# Changing a minibinder against D,D-heptose 1,7-bisphosphate phosphatase

The target is D,D-heptose 1,7-bisphosphate phosphatase from Burkholderiales.

Target sequence: MKRKALFLDRDGVINVDYGYVHRQQDCVFVDGIFDLVRLANATGHQVVVVTNQAGIGRGYFSESQFVAFMDWMRRRFEERGARIDRVYFCPHHPVAGMGRYRQACACRKPQPGMLNDARRDLDLDMSASILVGDKRSDLDAGARAGVGRRFLLAGDRPGHAEAESDVDVVARLSDIGSALEAIGIAAARV

Starting binder: VNVPLSEQDYEDIDDILREVFGDPDIKPSPEQREQAAEQLLKAESLADAPRLLREKFRDDFGNR

All structures and binding outcomes here are computed predictions, with no measured affinities behind them.

## Glutamate in place of Gln8

Problem: What does an acid do here in the binder's first helix?

Solution: Predicted affinity is higher, and this design becomes the parent, the baseline for further changes. Glu8 keeps glutamine's hydrogen bond to target Ser137, adds one to Asn52 and lies against Lys135. These gains apparently outweigh having the target's negative Asp138 nearby.

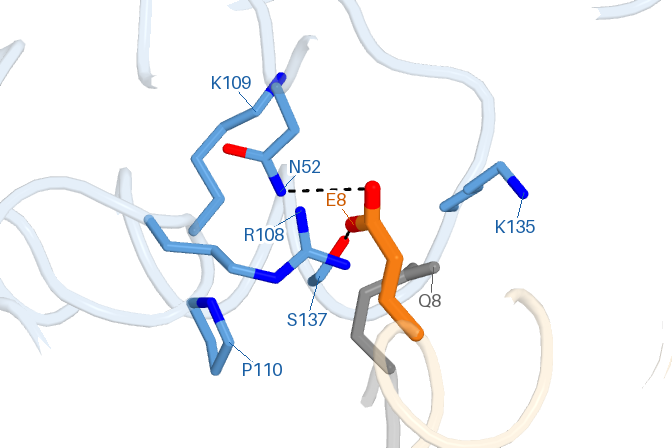
Glutamate (orange) in place of Gln8 (gray), with target Asn52, Lys135 and Ser137 (blue). Each close-up shows one of several predicted models, with close polar atoms joined by dashes; only those that persist from model to model count as bonds in the text.

## Alanine in place of Leu41

Problem: How does a smaller side chain fare in helix 2?

Solution: The design is predicted to bind much more weakly. The backbone still hydrogen-bonds to target Arg102, but alanine loses leucine's contact with Val95, suggesting that this hydrophobic packing matters.

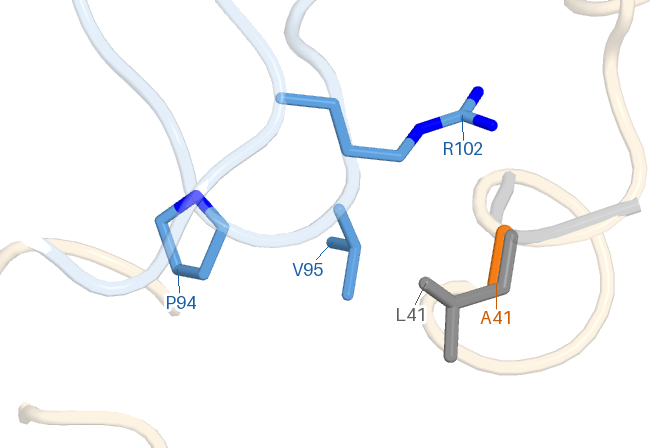
Alanine in place of Leu41, near target Val95 and Arg102.

## Glutamine in place of Asp12

Problem: What follows from neutralizing this helix 1 position?

Solution: Predicted affinity falls sharply. Glutamine still touches target His93, but trades a salt bridge with Arg108 for hydrogen bonds to Arg108 and Tyr20. Negative charge seems preferable near that arginine.

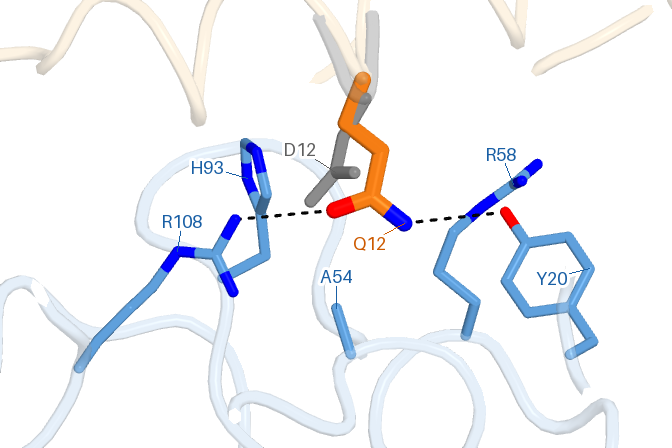
Glutamine in place of Asp12, with target Tyr20, His93 and Arg108.

## Glutamine in place of Leu5, aspartate of Glu8, threonine of Glu11, leucine of Glu44

Problem: What happens when helix 1 and two loops change together?

Solution: Much weaker binding is predicted, with no reliable binding arrangement. In the parent, Leu5 covers target Pro94 and Val95, Glu8 bonds to Asn52 and Ser137, and Glu11 pairs with Lys135, while Glu44 only grazes Met98. The blame cannot be apportioned.

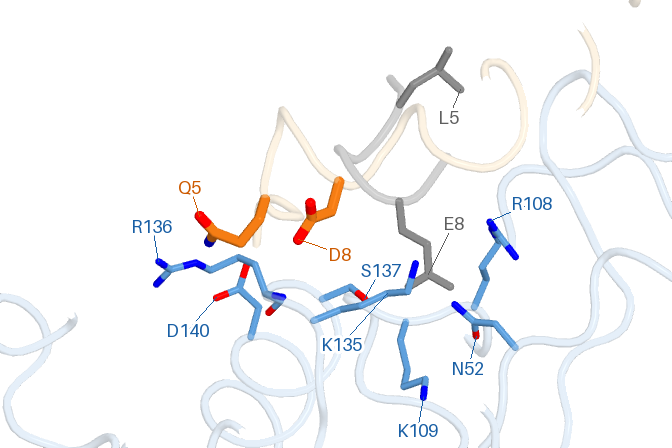
Aspartate in place of Glu8 and glutamine of Leu5, overlaid on the parent's pose near target Asn52 and Ser137.

## Proline in place of Asp12, methionine of Leu41, serine of Ala43, alanine of Leu46

Problem: How does this set, spanning all three helices, fare?

Solution: It is expected to reduce affinity. Met41 retains target Val95, but Pro12 loses the Arg108 salt bridge, Ser43 the backbone bond to Arg102, and Ala46 the Arg58 contact. Proline may also strain helix 1.

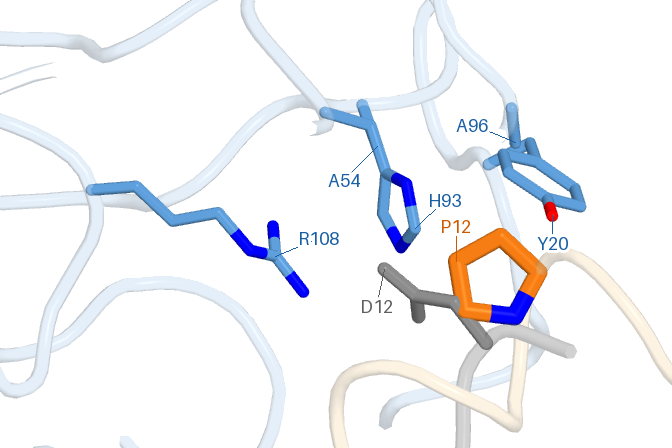
Proline in place of Asp12, beside target His93 and Arg108.

## Threonine in place of Ser45, aspartate of Pro50

Problem: What comes of changing helix 3 and the preceding loop?

Solution: Tighter binding is predicted, making this the parent. Direct contacts do not explain it: position 45 still only brushes target Met98, and position 50 has no lasting partner. Elsewhere, binder Glu8 takes over the salt bridge to target Lys135 from Glu11.

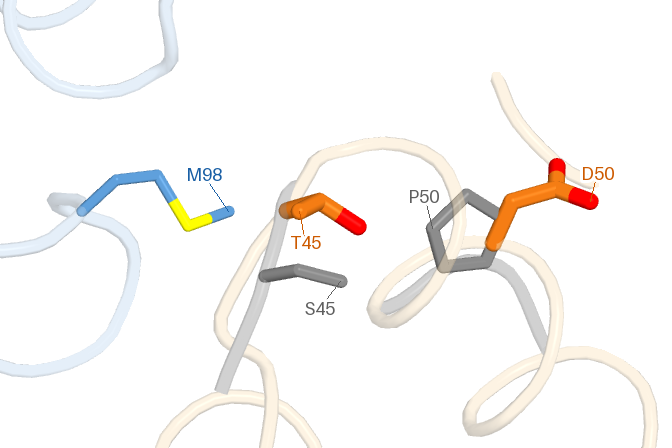
Threonine in place of Ser45 and aspartate of Pro50, with target Met98.

## Lysine in place of Ile16, phenylalanine of Leu40

Problem: What do a base in helix 1 and a ring in helix 2 bring?

Solution: Predicted affinity is far lower. Phe40 keeps leucine's contacts with target Val95, Ala96 and Arg102. Lys16 hydrogen-bonds to Tyr60 but gives up isoleucine's packing against Arg58, perhaps through charge repulsion. Either change could be responsible.

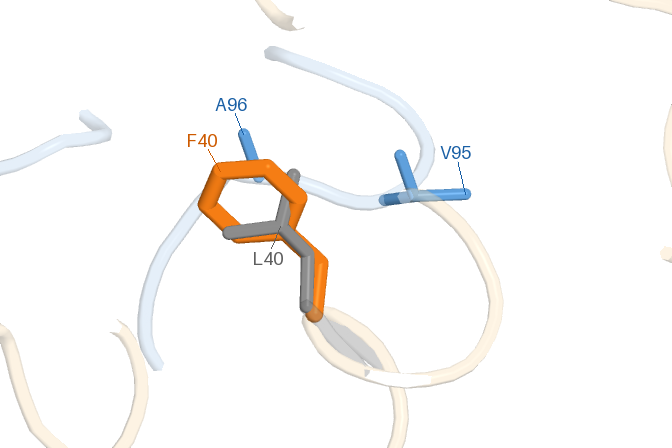
Phenylalanine in place of Leu40, against target Val95 and Ala96.

## Phenylalanine in place of Ser6, threonine of Asp9, aspartate of Ile16, methionine of Leu40

Problem: How does reworking the opening loop and first two helices turn out?

Solution: The design is predicted to bind far more weakly and cannot be placed with confidence. All four original residues touch the target. Removing Asp9's salt bridge to target Arg108 and Ile16's hydrophobic surface may both contribute.

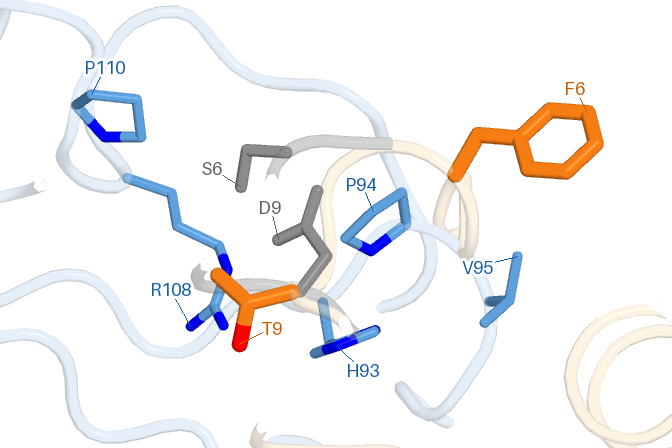
Threonine in place of Asp9 and phenylalanine of Ser6, overlaid on the parent's pose near target Arg108 and Pro110.

## Glutamate in place of Pro4, glutamate of Asp15, methionine of Leu41, isoleucine of Leu46

Problem: What is the effect of one opening-loop change and three conservative helical ones?

Solution: Predicted affinity is lower. Positions 4 and 15 stay without regular partners, while Met41 and Ile46 keep their contacts and add packing on target Arg102 and Gly59, respectively. Binder Glu8 loses its bridge to target Lys135, but the cause of the decline is unclear.

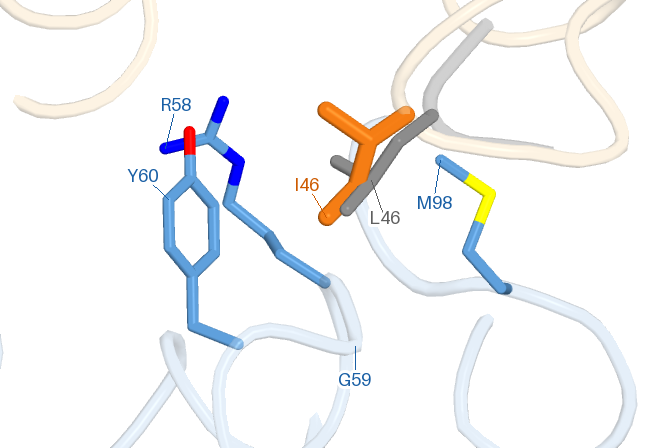
Isoleucine in place of Leu46, with target Arg58, Gly59 and Tyr60.

## Glutamate in place of Asp12, glutamine of Asp15, glutamate of Ala47, serine of Ala49

Problem: What do these polar changes in helices 1 and 3 do?

Solution: They are expected to enhance affinity, and all pass into the new parent. The longer Glu12 gives up the bridge to target Arg108, keeps His93, touches Ala54 and hydrogen-bonds to Tyr20. Gln15 now rests on Tyr20 and Ser49 bonds to Arg58, while Glu47 has no steady partner. No single change can claim the gain.

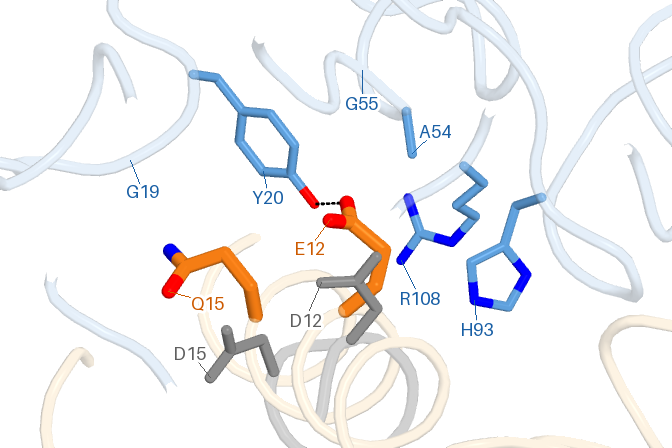
Glutamate in place of Asp12 and glutamine of Asp15, near target Tyr20, Ala54 and His93.

## Glutamate in place of Asp9

Problem: What does lengthening this helix 1 acid do?

Solution: Predicted affinity drops steeply. The salt bridge to target Arg108 survives, but the backbone hydrogen bond to His93 and packing on His93 and Pro94 disappear. Aspartate's shorter reach probably lets the helix sit against this target loop.

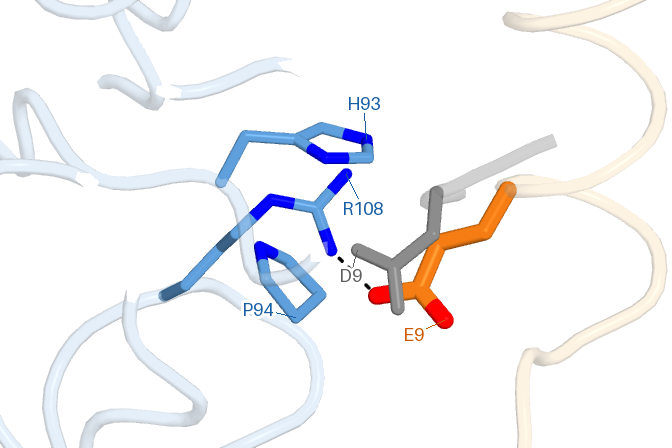
Glutamate in place of Asp9, with target His93, Pro94 and Arg108.

## Methionine in place of Glu8, lysine of Asp9, phenylalanine of Ile13, leucine of Ala43

Problem: How do three helix 1 changes and a bulkier loop residue fare?

Solution: Far weaker binding is predicted, and no dependable pose emerges. The acids that pair with target Lys135 and Arg108 are gone, and Lys9 would plausibly repel the arginine. Added bulk at 13 and 43 may also interfere.

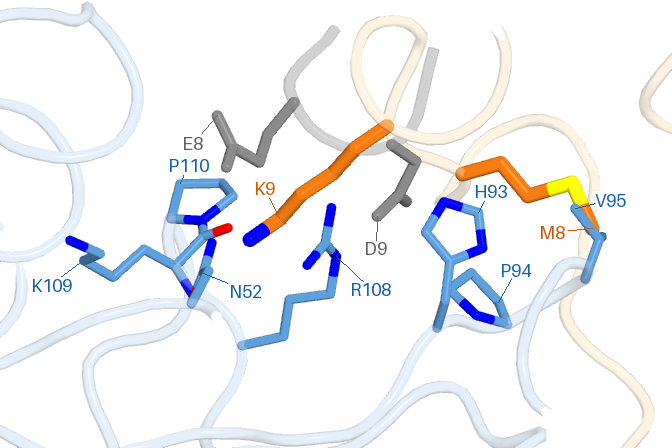
Methionine in place of Glu8 and lysine of Asp9, overlaid on the parent's pose near target Asn52 and Arg108.

## Aspartate in place of Ser6, lysine of Glu8, valine of Ile13, isoleucine of Ala37

Problem: What happens when charge and size shift from the opening loop to helix 2?

Solution: The set is expected to reduce affinity greatly. Asp6 and Ile37 make fuller contact with target Pro110 and Val95, but Val13 loses His93. Lys8 forfeits glutamate's hydrogen bonds and faces the like charge of target Lys135, a likely penalty.

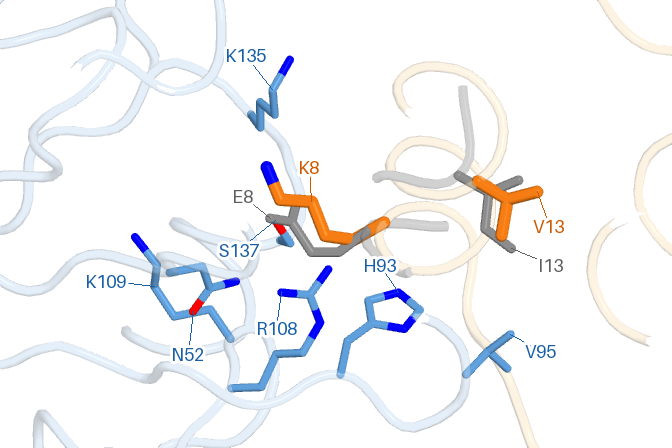
Lysine in place of Glu8 and valine of Ile13, with target His93, Lys135 and Ser137.

## Glutamate in place of Ile16

Problem: How does an acid compare with this hydrophobic helix 1 residue?

Solution: Predicted affinity is much lower. Glu16 still lies against target Arg58 and even adds a salt bridge to it and a hydrogen bond to Tyr60. However, binder Glu8 loses its bonds to target Arg108 and Lys135. The new pairing may shift the helix, or fail to repay the cost of stripping water from a charge.

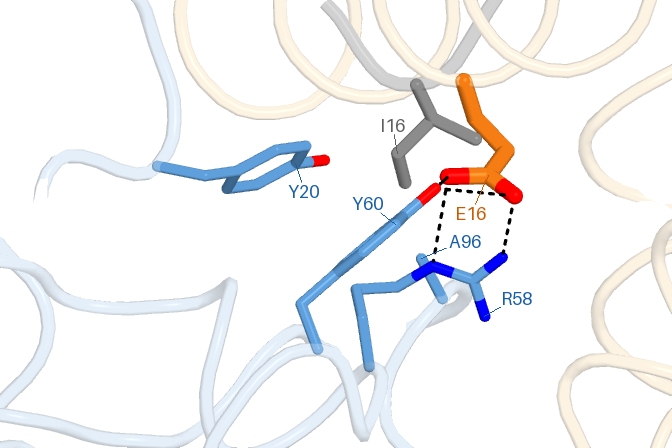
Glutamate in place of Ile16, beside target Arg58 and Tyr60.

## Lysine in place of Pro4, glutamine of Glu8, aspartate of Glu12, isoleucine of Leu46

Problem: What if two starting residues return to helix 1 alongside two other changes?

Solution: This design is predicted to bind more weakly. Gln8 keeps only target Ser137, echoing the earlier preference for glutamate. Asp12 regains Arg108 but loses Tyr20 and Ala54. Ile46 adds Gly59, and Lys4 finds no stable partner.

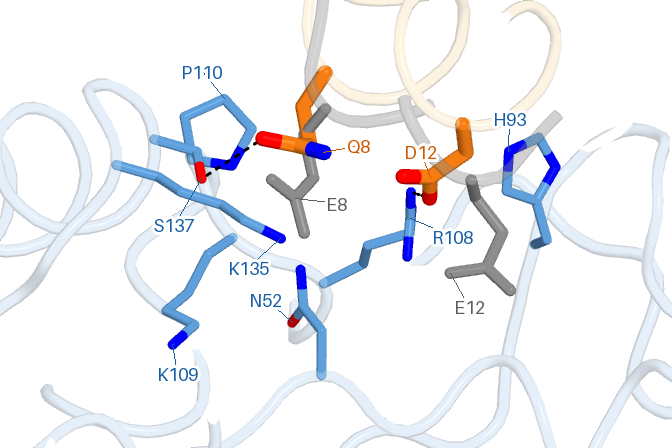
Glutamine in place of Glu8 and aspartate of Glu12, near target Arg108, Lys135 and Ser137.

## Tryptophan in place of Glu11, tyrosine of Ile13

Problem: What do two aromatic rings do in helix 1?

Solution: They lower predicted affinity. Tyr13 keeps target His93 and adds Val95, but Trp11 merely leans on Lys135, and binder Glu8 also loses its bridge to that lysine. Extra packing apparently cannot replace the charge pairs.

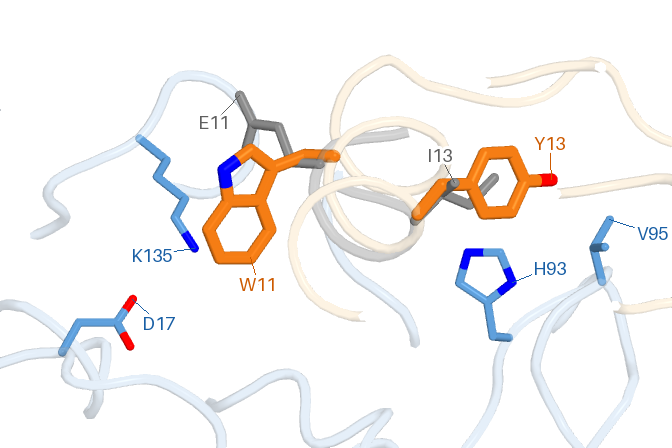
Tryptophan in place of Glu11 and tyrosine of Ile13, with target His93, Val95 and Lys135.

## Leucine in place of Val3, leucine of Asp9

Problem: How does leucine suit the opening loop and helix 1?

Solution: Predicted binding is much weaker, with no trustworthy placement. In the parent, Val3 touches target Val95 and Asp9 pairs with Arg108. Losing the acid is the likelier cause, although neither change is isolated.

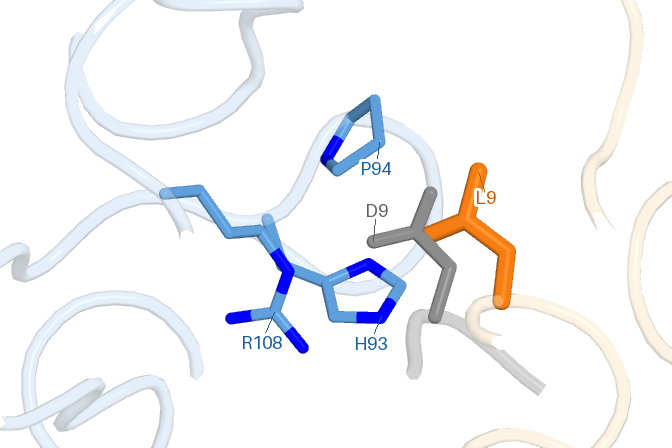
Leucine in place of Asp9, overlaid on the parent's pose near target His93, Pro94 and Arg108.

## What the target wants from a binder

The best design carries Glu8, Glu12, Gln15, Thr45, Glu47, Ser49 and Asp50, and is predicted to bind far more tightly than the start.

Final binder: VNVPLSEEDYEEIDQILREVFGDPDIKPSPEQREQAAEQLLKAETLEDSDRLLREKFRDDFGNR

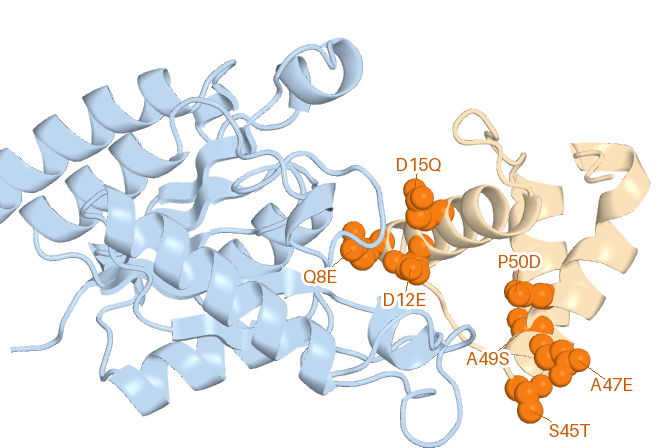
The final complex, with the target pale blue, the binder pale orange and changed side chains as orange spheres.

The predictions favor acids along helix 1: glutamate at 8 for target Asn52, Lys135 and Ser137, and specifically aspartate at 9 for His93, Pro94 and Arg108. Less certainly, they favor glutamate at 11 for Lys135 and at 12 for Tyr20.

They also favor hydrophobic packing, with binder Leu41 on target Val95, accompanied by Leu5 and Leu40, and Ile16 against Arg58. In the final model, binder Leu46, Ser49 and Asp50 also meet that arginine, while the backbone at 40, 41 and 43 bonds to target Arg102.

The predictions argue against lengthening Asp9, shrinking Leu41, charging position 16 or removing the acids at 8, 9 and 12, even where a replacement offers new contacts.